Researcher: The target is a SWIM-type domain-containing protein from Achromobacter: MANTVQITATPKPFVVFLRGLDARVARTKATGMFDDESRYMELGYSQMLAHVQGREDFSRGRDAENVPPLLADVAELASAWVDGWNAAEESIAMAECSCCYDGFGNPCPHHG

The starting minibinder is: MKRYRKEPNGRPSKELKEEIEEMLLEAFKESDKEMAKAKSKKERLKAIEKLMARIYLKLKAFGVRYDSLFQ

Computed backbone of the complex, before any changes:
Amino acid sequence: MANTVQITATPKPFVVFLRGLDARVARTKATGMFDDESRYMELGYSQMLAHVQGREDFSRGRDAENVPPLLADVAELASAWVDGWNAAEESIAMAECSCCYDGFGNPCPHHG
Amino acid sequence: MKRYRKEPNGRPSKELKEEIEEMLLEAFKESDKEMAKAKSKKERLKAIEKLMARIYLKLKAFGVRYDSLFQ
């Protein structure tokens, strides 16, 4: 939801999904915080959101160099995204090494 | 032919999505520059207010209602 904007210029609204928008917003909120602890926590949150986006982007088949433009100019966010992408790749490699996945009725899509 | 702001199935075109993304990135970058110059809490909050207003006006011009970006 925080990665989306809603278009309402038509009778039926639709949503535009923008990768990393929530992480970039959280980082901007953090720069406006005067309390050091609150700012530190919000910066960490922004990096966690970038990490999650990286994991999701791997799952959707995006290449490791396809860093979201909204994150690419902030080193900490771009780094967190790459870390998430790599972590997801590693998780899948281990899962595929241990067993074929099709958790219900068809354990391997290649039997299909 | 004019490009749709959204696909016939109600989904945004790739070009509209890219245009919105570029606009938001520029707004964030400008806010970062203002934040770097800010010397007080008041100036920092004003920079965020300007960002929110800028985003709102641009999205409204696209016919877009944005979610609560800064709750």
């Amino acid at each position: 939801m925080a990665n989306t904007v809603q278009i309402t210029a038509t009778p039926k609204p639709f949503v535009v999904f923008l990768r990393g928008l929530d992480a970039r917003v959280a980082r901007t909120k953090a720069t406006g915080m005067f309390d050091d602890e609150s700012r530190y926590m919000e910066l960490g949150y922004s990096q966690m959101l970038a990490h999650v986006q990286g994991r999701e982007d791997f799952s959707r088949g995006r290449d490791a160099e396809n860093v979201p433009p909204l994150l690419a100019d902030v080193a900490e966010l771009a780094s967190a995204w790459v870390d998430g992408w790599n972590a997801a790749e590693e998780s899948i490699a281990m899962a595929e090494c241990s067993c074929c996945y099709d958790g219900f009725g068809n354990p391997c899509p290649h039997h299909g | 032919m004019k490009r749709y702001r959204k696909e016939p199935n109600g989904r945004p075109s790739k070009e509209l999505k890219e245009e919105i993304e570029e606009m938001l990135l520029e707004a964030f970058k400008e806010s970062d520059k203002e934040m770097a110059k800010a010397k007080s809490k008041k100036e920092r909050l004003k920079a965020i207010e300007k960002l929110m207003a800028r985003i709102y006006l641009k999205l409204k011009a696209f016919g877009v209602r944005y979610d609560s970006l800064f709750q």

Modeller: All structures and effects here come from computation, not experiment.

Researcher: How is predicted binding affected by the binder mutation K6Q?

Modeller: It isn't, really. Gln6 still rests against target Phe14 but drops lysine's hydrogen bond to the target's Lys12 backbone. That loop contact seems dispensable. The starting design remains the incumbent.

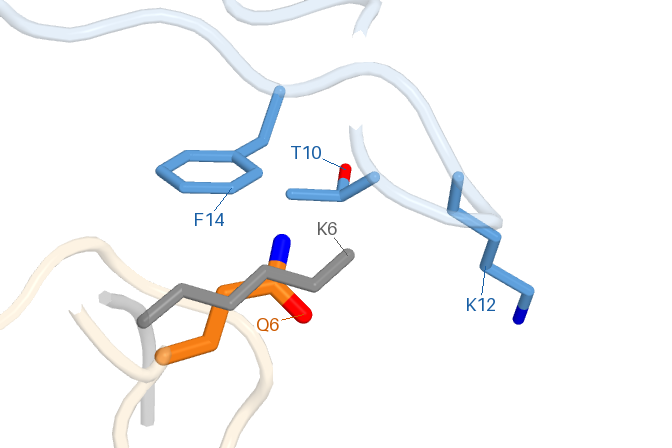
K6Q beside target Thr10, Lys12 and Phe14, with the old side chain gray, the new orange and target residues blue. These views use one predicted model apiece and draw its polar contacts as dashes; the text follows the consensus of the predictions, so the two can differ.

Researcher: How should K17E with E21V rank against the incumbent?

Modeller: Below it in predicted binding. In helix 1, Glu17 keeps target Val16 but loses Leu18, while Val21 retains target Pro69 and Leu70. Binder Lys29 and Phe70 also lose contacts. Neither mutation can be blamed alone.

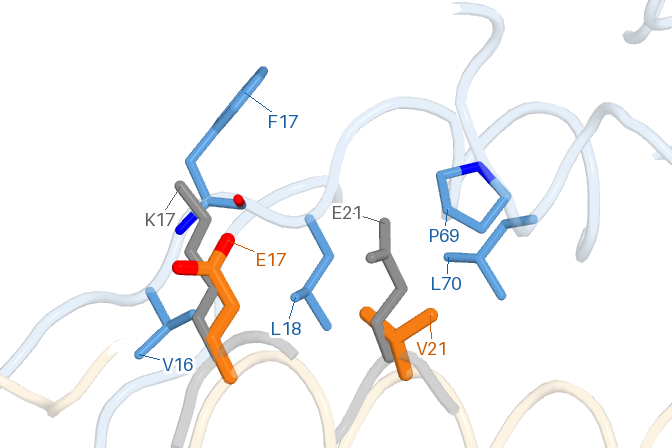
K17E and E21V near target Val16, Phe17, Leu18, Pro69 and Leu70.

Researcher: What's the verdict on G10P, E21K, L25S and L69P?

Modeller: Unfavourable, with far weaker predicted binding and no reliable placement. Binder Glu21 and Leu25 normally cover the target's Pro69–Leu70 patch, and loop residue Leu69 meets target Leu21. Lost packing or proline-constrained loops could be responsible.

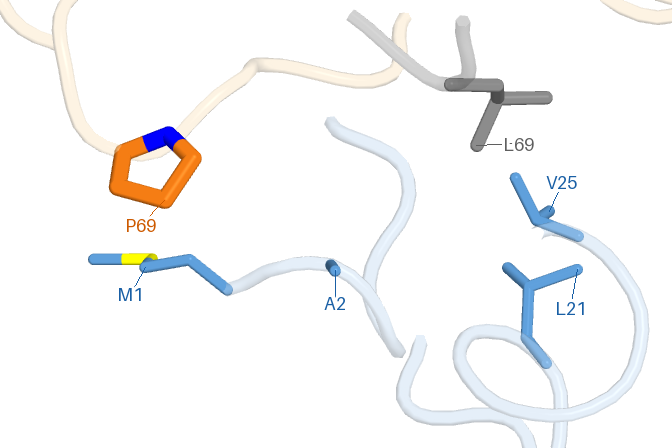
L69P overlaid on the earlier pose, near target Met1, Ala2, Leu21 and Val25.

Researcher: Is K29Q enhancing, neutral or detrimental for affinity?

Modeller: Neutral, as modelled, so it isn't kept. In helix 1, lysine's packing against target Asp73 becomes a glutamine hydrogen bond, apparently an even trade.

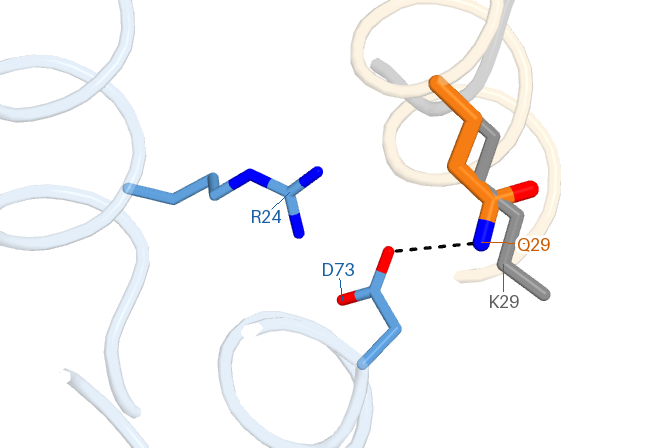
K29Q beside target Arg24 and Asp73.

Researcher: Is this a worse binder after R5D, K6R, F28W and R44K?

Modeller: Yes, it is predicted to bind worse. Trp28 in helix 1 hydrogen-bonds to target Thr28 but gives up target Leu70. Arg6 adds packing on target Lys12, and Lys44 on target Phe34, while position 5 stays peripheral. The larger ring may fit poorly, though it isn't tested alone.

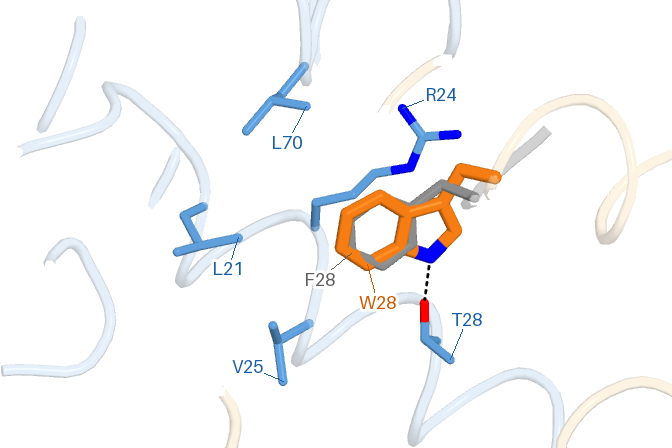
F28W among target Leu21, Arg24, Val25, Thr28 and Leu70.

Researcher: How does L25I affect binding?

Modeller: Negatively, by prediction. Ile25 keeps target Leu70 and adds Pro69, but binder Phe28, a helical turn away, loses target Leu21. Branching close to the backbone may disturb that neighbour's fit.

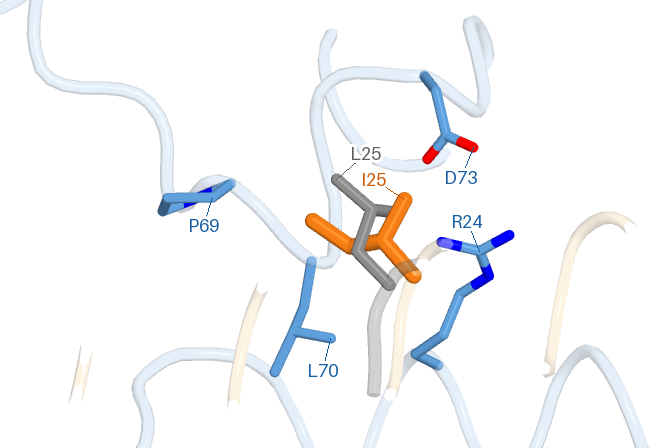
L25I near target Arg24, Pro69, Leu70 and Asp73.

Researcher: Where does the candidate with L25Y and D32Y rank?

Modeller: Far below the incumbent in predicted binding, with no dependable complex. Two bulky rings in helix 1 replace the leucine against target Leu70 and the aspartate salt-bridging target Arg24 and Arg27. Crowding and lost charge pairing are both plausible causes.

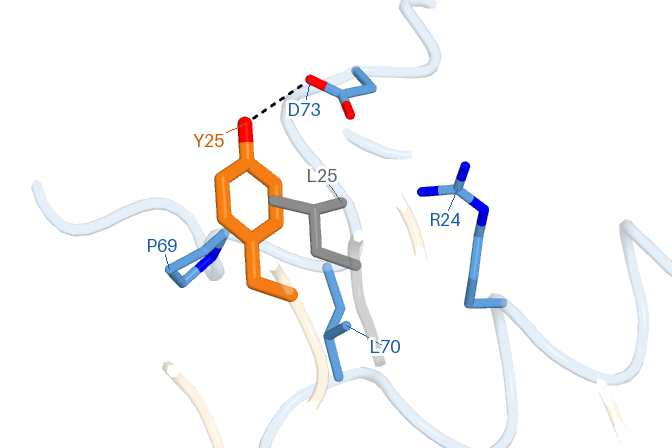
L25Y near target Arg24, Pro69, Leu70 and Asp73.

Researcher: What's the verdict on F28S?

Modeller: Unfavourable: predicted binding is far weaker, and no convincing pose emerges. Binder Phe28 spans target Leu21, Arg24, Val25, Thr28 and Leu70. Small, polar serine cannot fill that largely nonpolar site, suggesting the ring is an anchor.

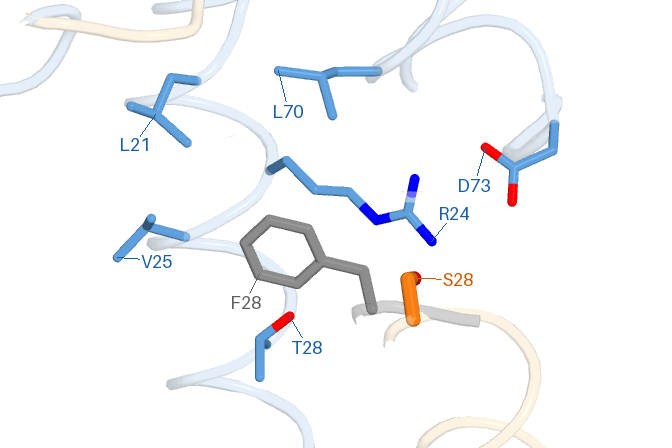
F28S overlaid on the earlier pose, among target Leu21, Arg24, Val25, Thr28 and Leu70.

Researcher: How would you classify F70E?

Modeller: Enhancing for computed affinity, making it the incumbent. Phe70, in the binder's terminal loop, lies against target Val25, Thr28 and Lys29. With Glu70 the pose shifts, and it salt-bridges target Arg60 and Arg62 and touches Phe17, apparently outweighing repulsion from nearby Asp57. Binder Arg65 also gains a backbone hydrogen bond with target Val16.

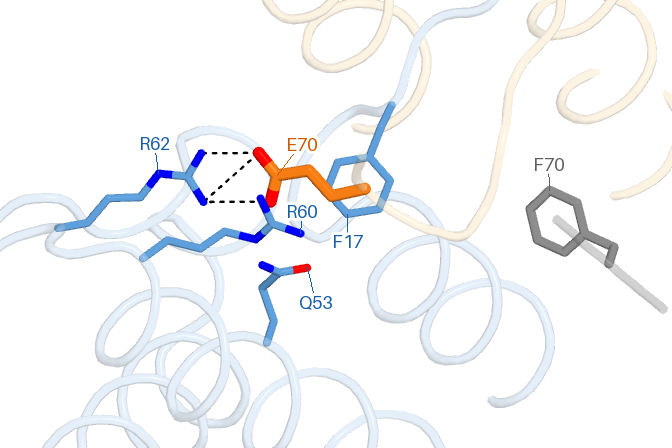
F70E near target Phe17, Gln53, Arg60 and Arg62, with the old binder overlaid on the new pose.

Researcher: Is the binder worse after D32N and Y66F?

Modeller: Yes, far worse by prediction, with no trustworthy placement. Asn32 lacks the charge that pairs with target Arg24 and Arg27. Phe66, on the binder's strand, lacks the hydroxyl that bonds to target Asp22. Either loss could matter.

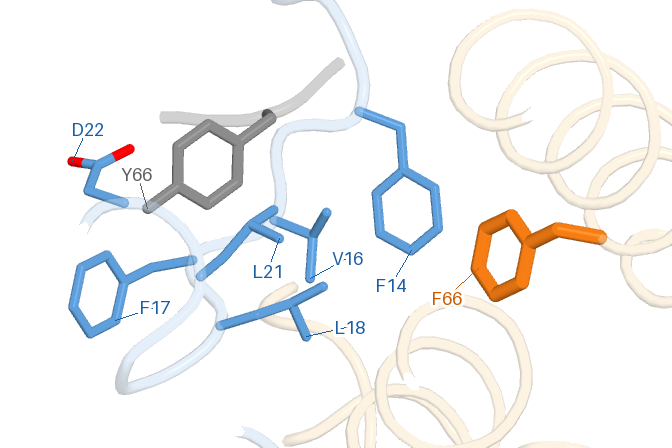
Y66F overlaid on the earlier pose, near target Phe17, Leu18, Leu21 and Asp22.

Researcher: How is binding affected by K29T, K41R, I48V and E70H?

Modeller: Very negatively, as modelled. His70 holds no stable contact, forfeiting the salt bridges, and binder Tyr66 loses target Phe17, Leu18 and its bond to Asp22. Position 29 is already marginal, and Arg41 and Val48 keep their partners, so I suspect position 70 most.

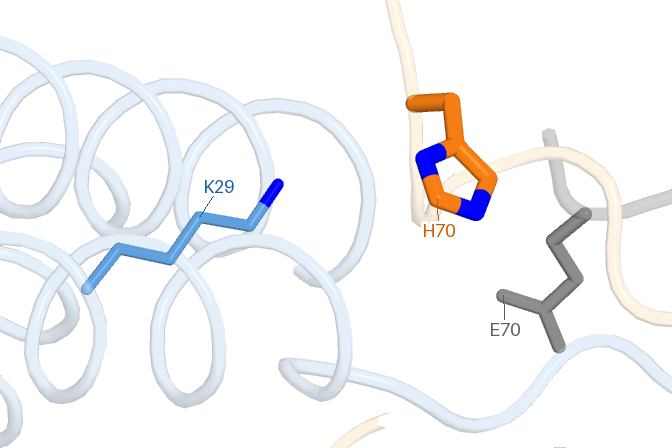
E70H with target Lys29, the old binder overlaid on the new pose.

Researcher: How should E21K with R44Y be ranked?

Modeller: Far below the incumbent in expected binding. Lys21 keeps target Pro69 but loses Leu18. Tyr44, in helix 2, trades target Phe34 for Met33 and Lys29, bonding to the latter's backbone. Binder Asp32 loses its salt bridge to target Arg27, which may be the greater cost.

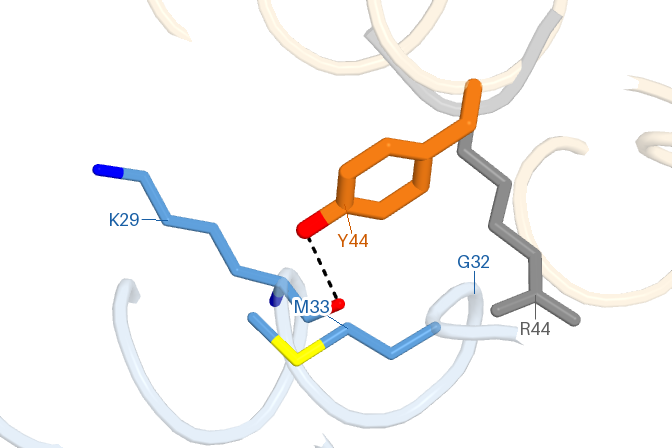
R44Y near target Lys29, Gly32 and Met33, with the old binder overlaid on the new pose.

Researcher: What's the verdict on K29Q with L59F?

Modeller: Favourable: predicted binding improves, and both are kept. Leu59 in helix 2 has no lasting contact, whereas Phe59 reaches the hydrophobic target residues Val16, Leu18 and Leu21. Gln29 hydrogen-bonds to target Asp73. Its earlier neutrality points toward Phe59, although the pose has since changed.

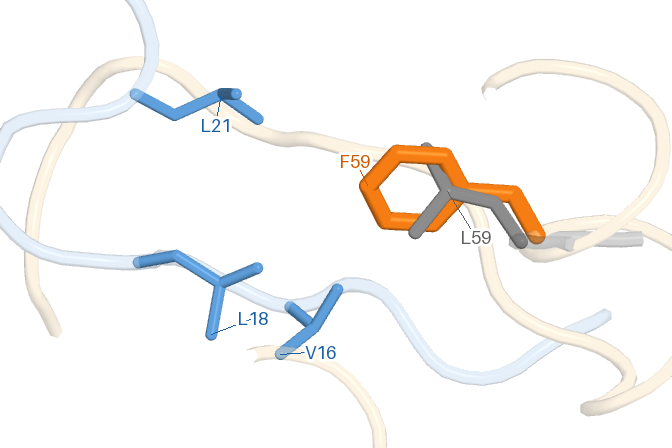
L59F beside target Val16, Leu18 and Leu21.

Researcher: How would you classify E21D?

Modeller: Neutral for predicted affinity, so Glu21 stays. The shorter aspartate only grazes target Pro69 and Leu70, suggesting that glutamate's packing there is not essential. Binder Leu24 picks up target Leu70, perhaps compensating.

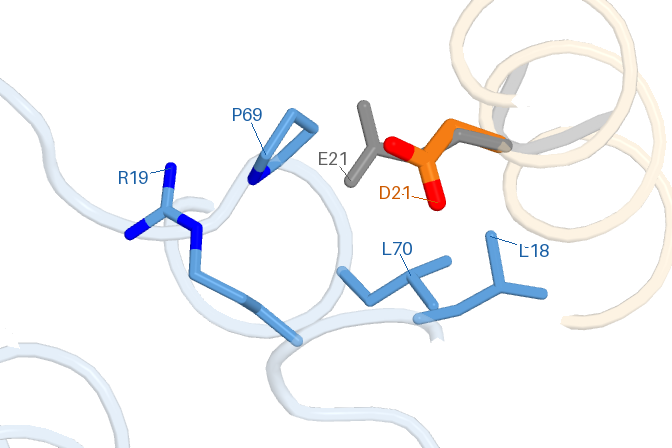
E21D near target Leu18, Arg19, Pro69 and Leu70.

Researcher: Is the binder worse after K6R, L24M, R44A and R65Q?

Modeller: Yes, it is expected to bind worse. Arg6 and Met24 preserve their packing, and Gln65 keeps the strand's backbone bonds to target Phe14 and Val16. However, Ala44 loses target Gly32 and Phe34, binder Phe59 loses target Val16 and Leu21, and binder Tyr66 no longer bonds to target Asp22. These costs can't be separated.

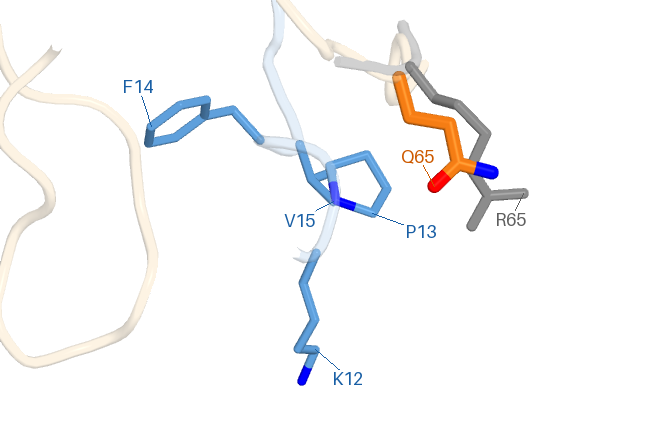
R65Q beside target Lys12, Pro13, Phe14 and Val15.

Researcher: How do K17I, K33R, I55M and D67S affect binding?

Modeller: Positively, by prediction, and all four carry forward. Ile17 adds target Leu18 to its Val16 contact. Met55 in helix 2 reaches target Leu21 and Val25, which isoleucine doesn't. Ser67 drops target Val15 but keeps its backbone bond to Val16, and Arg33 stays off the interface. Broader hydrophobic coverage is the likely explanation, though no mutation is isolated.

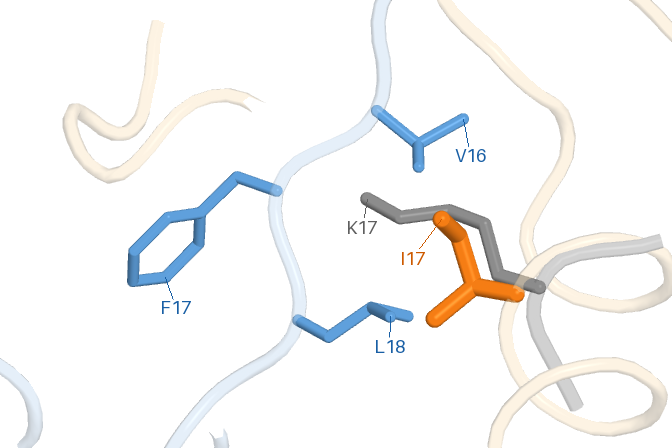
K17I beside target Val16, Phe17 and Leu18.

Researcher: Where does F28Y rank?

Modeller: Below the incumbent in modelled binding. Tyr28 loses target Leu70, as tryptophan does, and binder Met55 loses target Val25. The site seems to accommodate an added hydroxyl poorly.

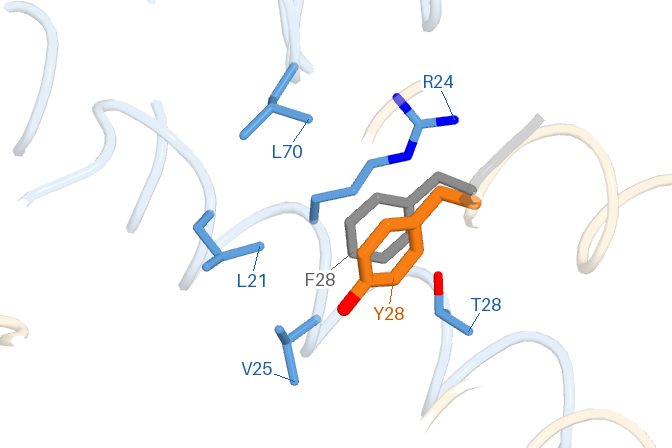
F28Y among target Leu21, Arg24, Val25, Thr28 and Leu70.

Researcher: What's the verdict on R5L, P12V, L51N and E70V?

Modeller: Unfavourable, with far weaker predicted binding. The pose shifts and Val70 loses the salt bridges to target Arg60 and Arg62. Leu5 leaves target Phe14 and Asn51 leaves target Thr28, while Val12 keeps proline's contacts. Losing the acid probably contributes.

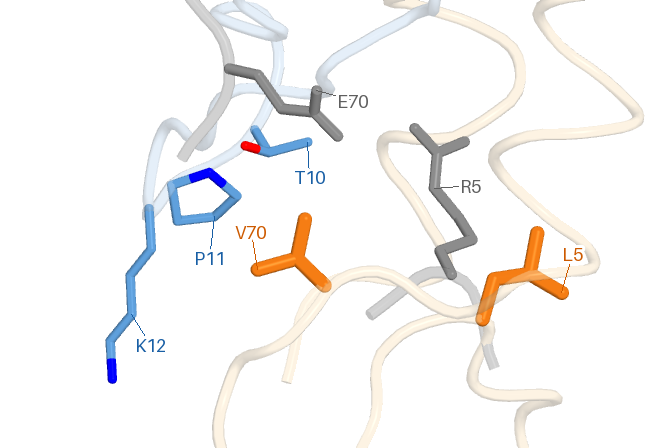
E70V and R5L with target Thr10, Pro11 and Lys12, the old binder overlaid on the new pose.

Researcher: Which candidate is best overall?

Modeller: The one carrying K17I, K29Q, K33R, I55M, L59F, D67S and F70E. It has a confidently modelled interface and is predicted to bind far better than the start: MKRYRKEPNGRPSKELIEEIEEMLLEAFQESDREMAKAKSKKERLKAIEKLMARMYLKFKAFGVRYSSLEQ

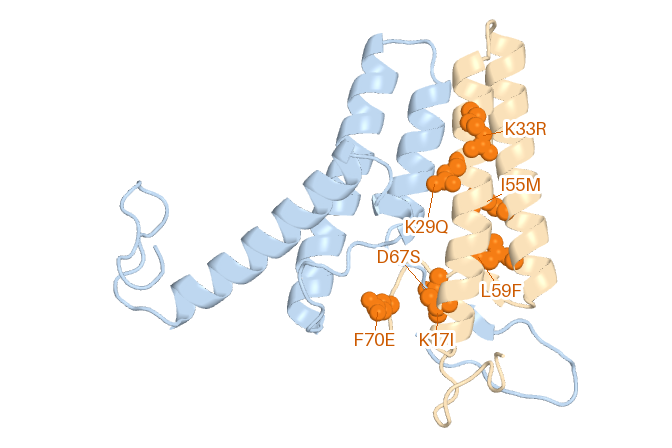
The final complex, with the target pale blue, the binder pale orange and changed side chains as orange spheres.

Researcher: What does this target want from a binder?

Modeller: The predictions favor a hydrophobic centre flanked by acids. Binder Phe28 fits between the target's Leu21–Thr28 stretch and Leu70, supported by leucine at binder position 25. Nonpolar side chains at binder positions 17, 55 and 59 extend coverage over target Val16, Leu18, Leu21 and Val25, though that evidence comes from combined mutations.

Binder Asp32 pairs with target Arg24 and Arg27, and binder Glu70 with target Arg60 and Arg62. The binder's strand bonds through its backbone to target Phe14 and Val16, with its Tyr66 reaching target Asp22.

The predictions argue against shrinking or enlarging binder Phe28, putting isoleucine at 25, or combinations that remove either acid or the Tyr66 hydroxyl. Binder positions 6, 21 and 29 tolerate the mild single mutations seen here.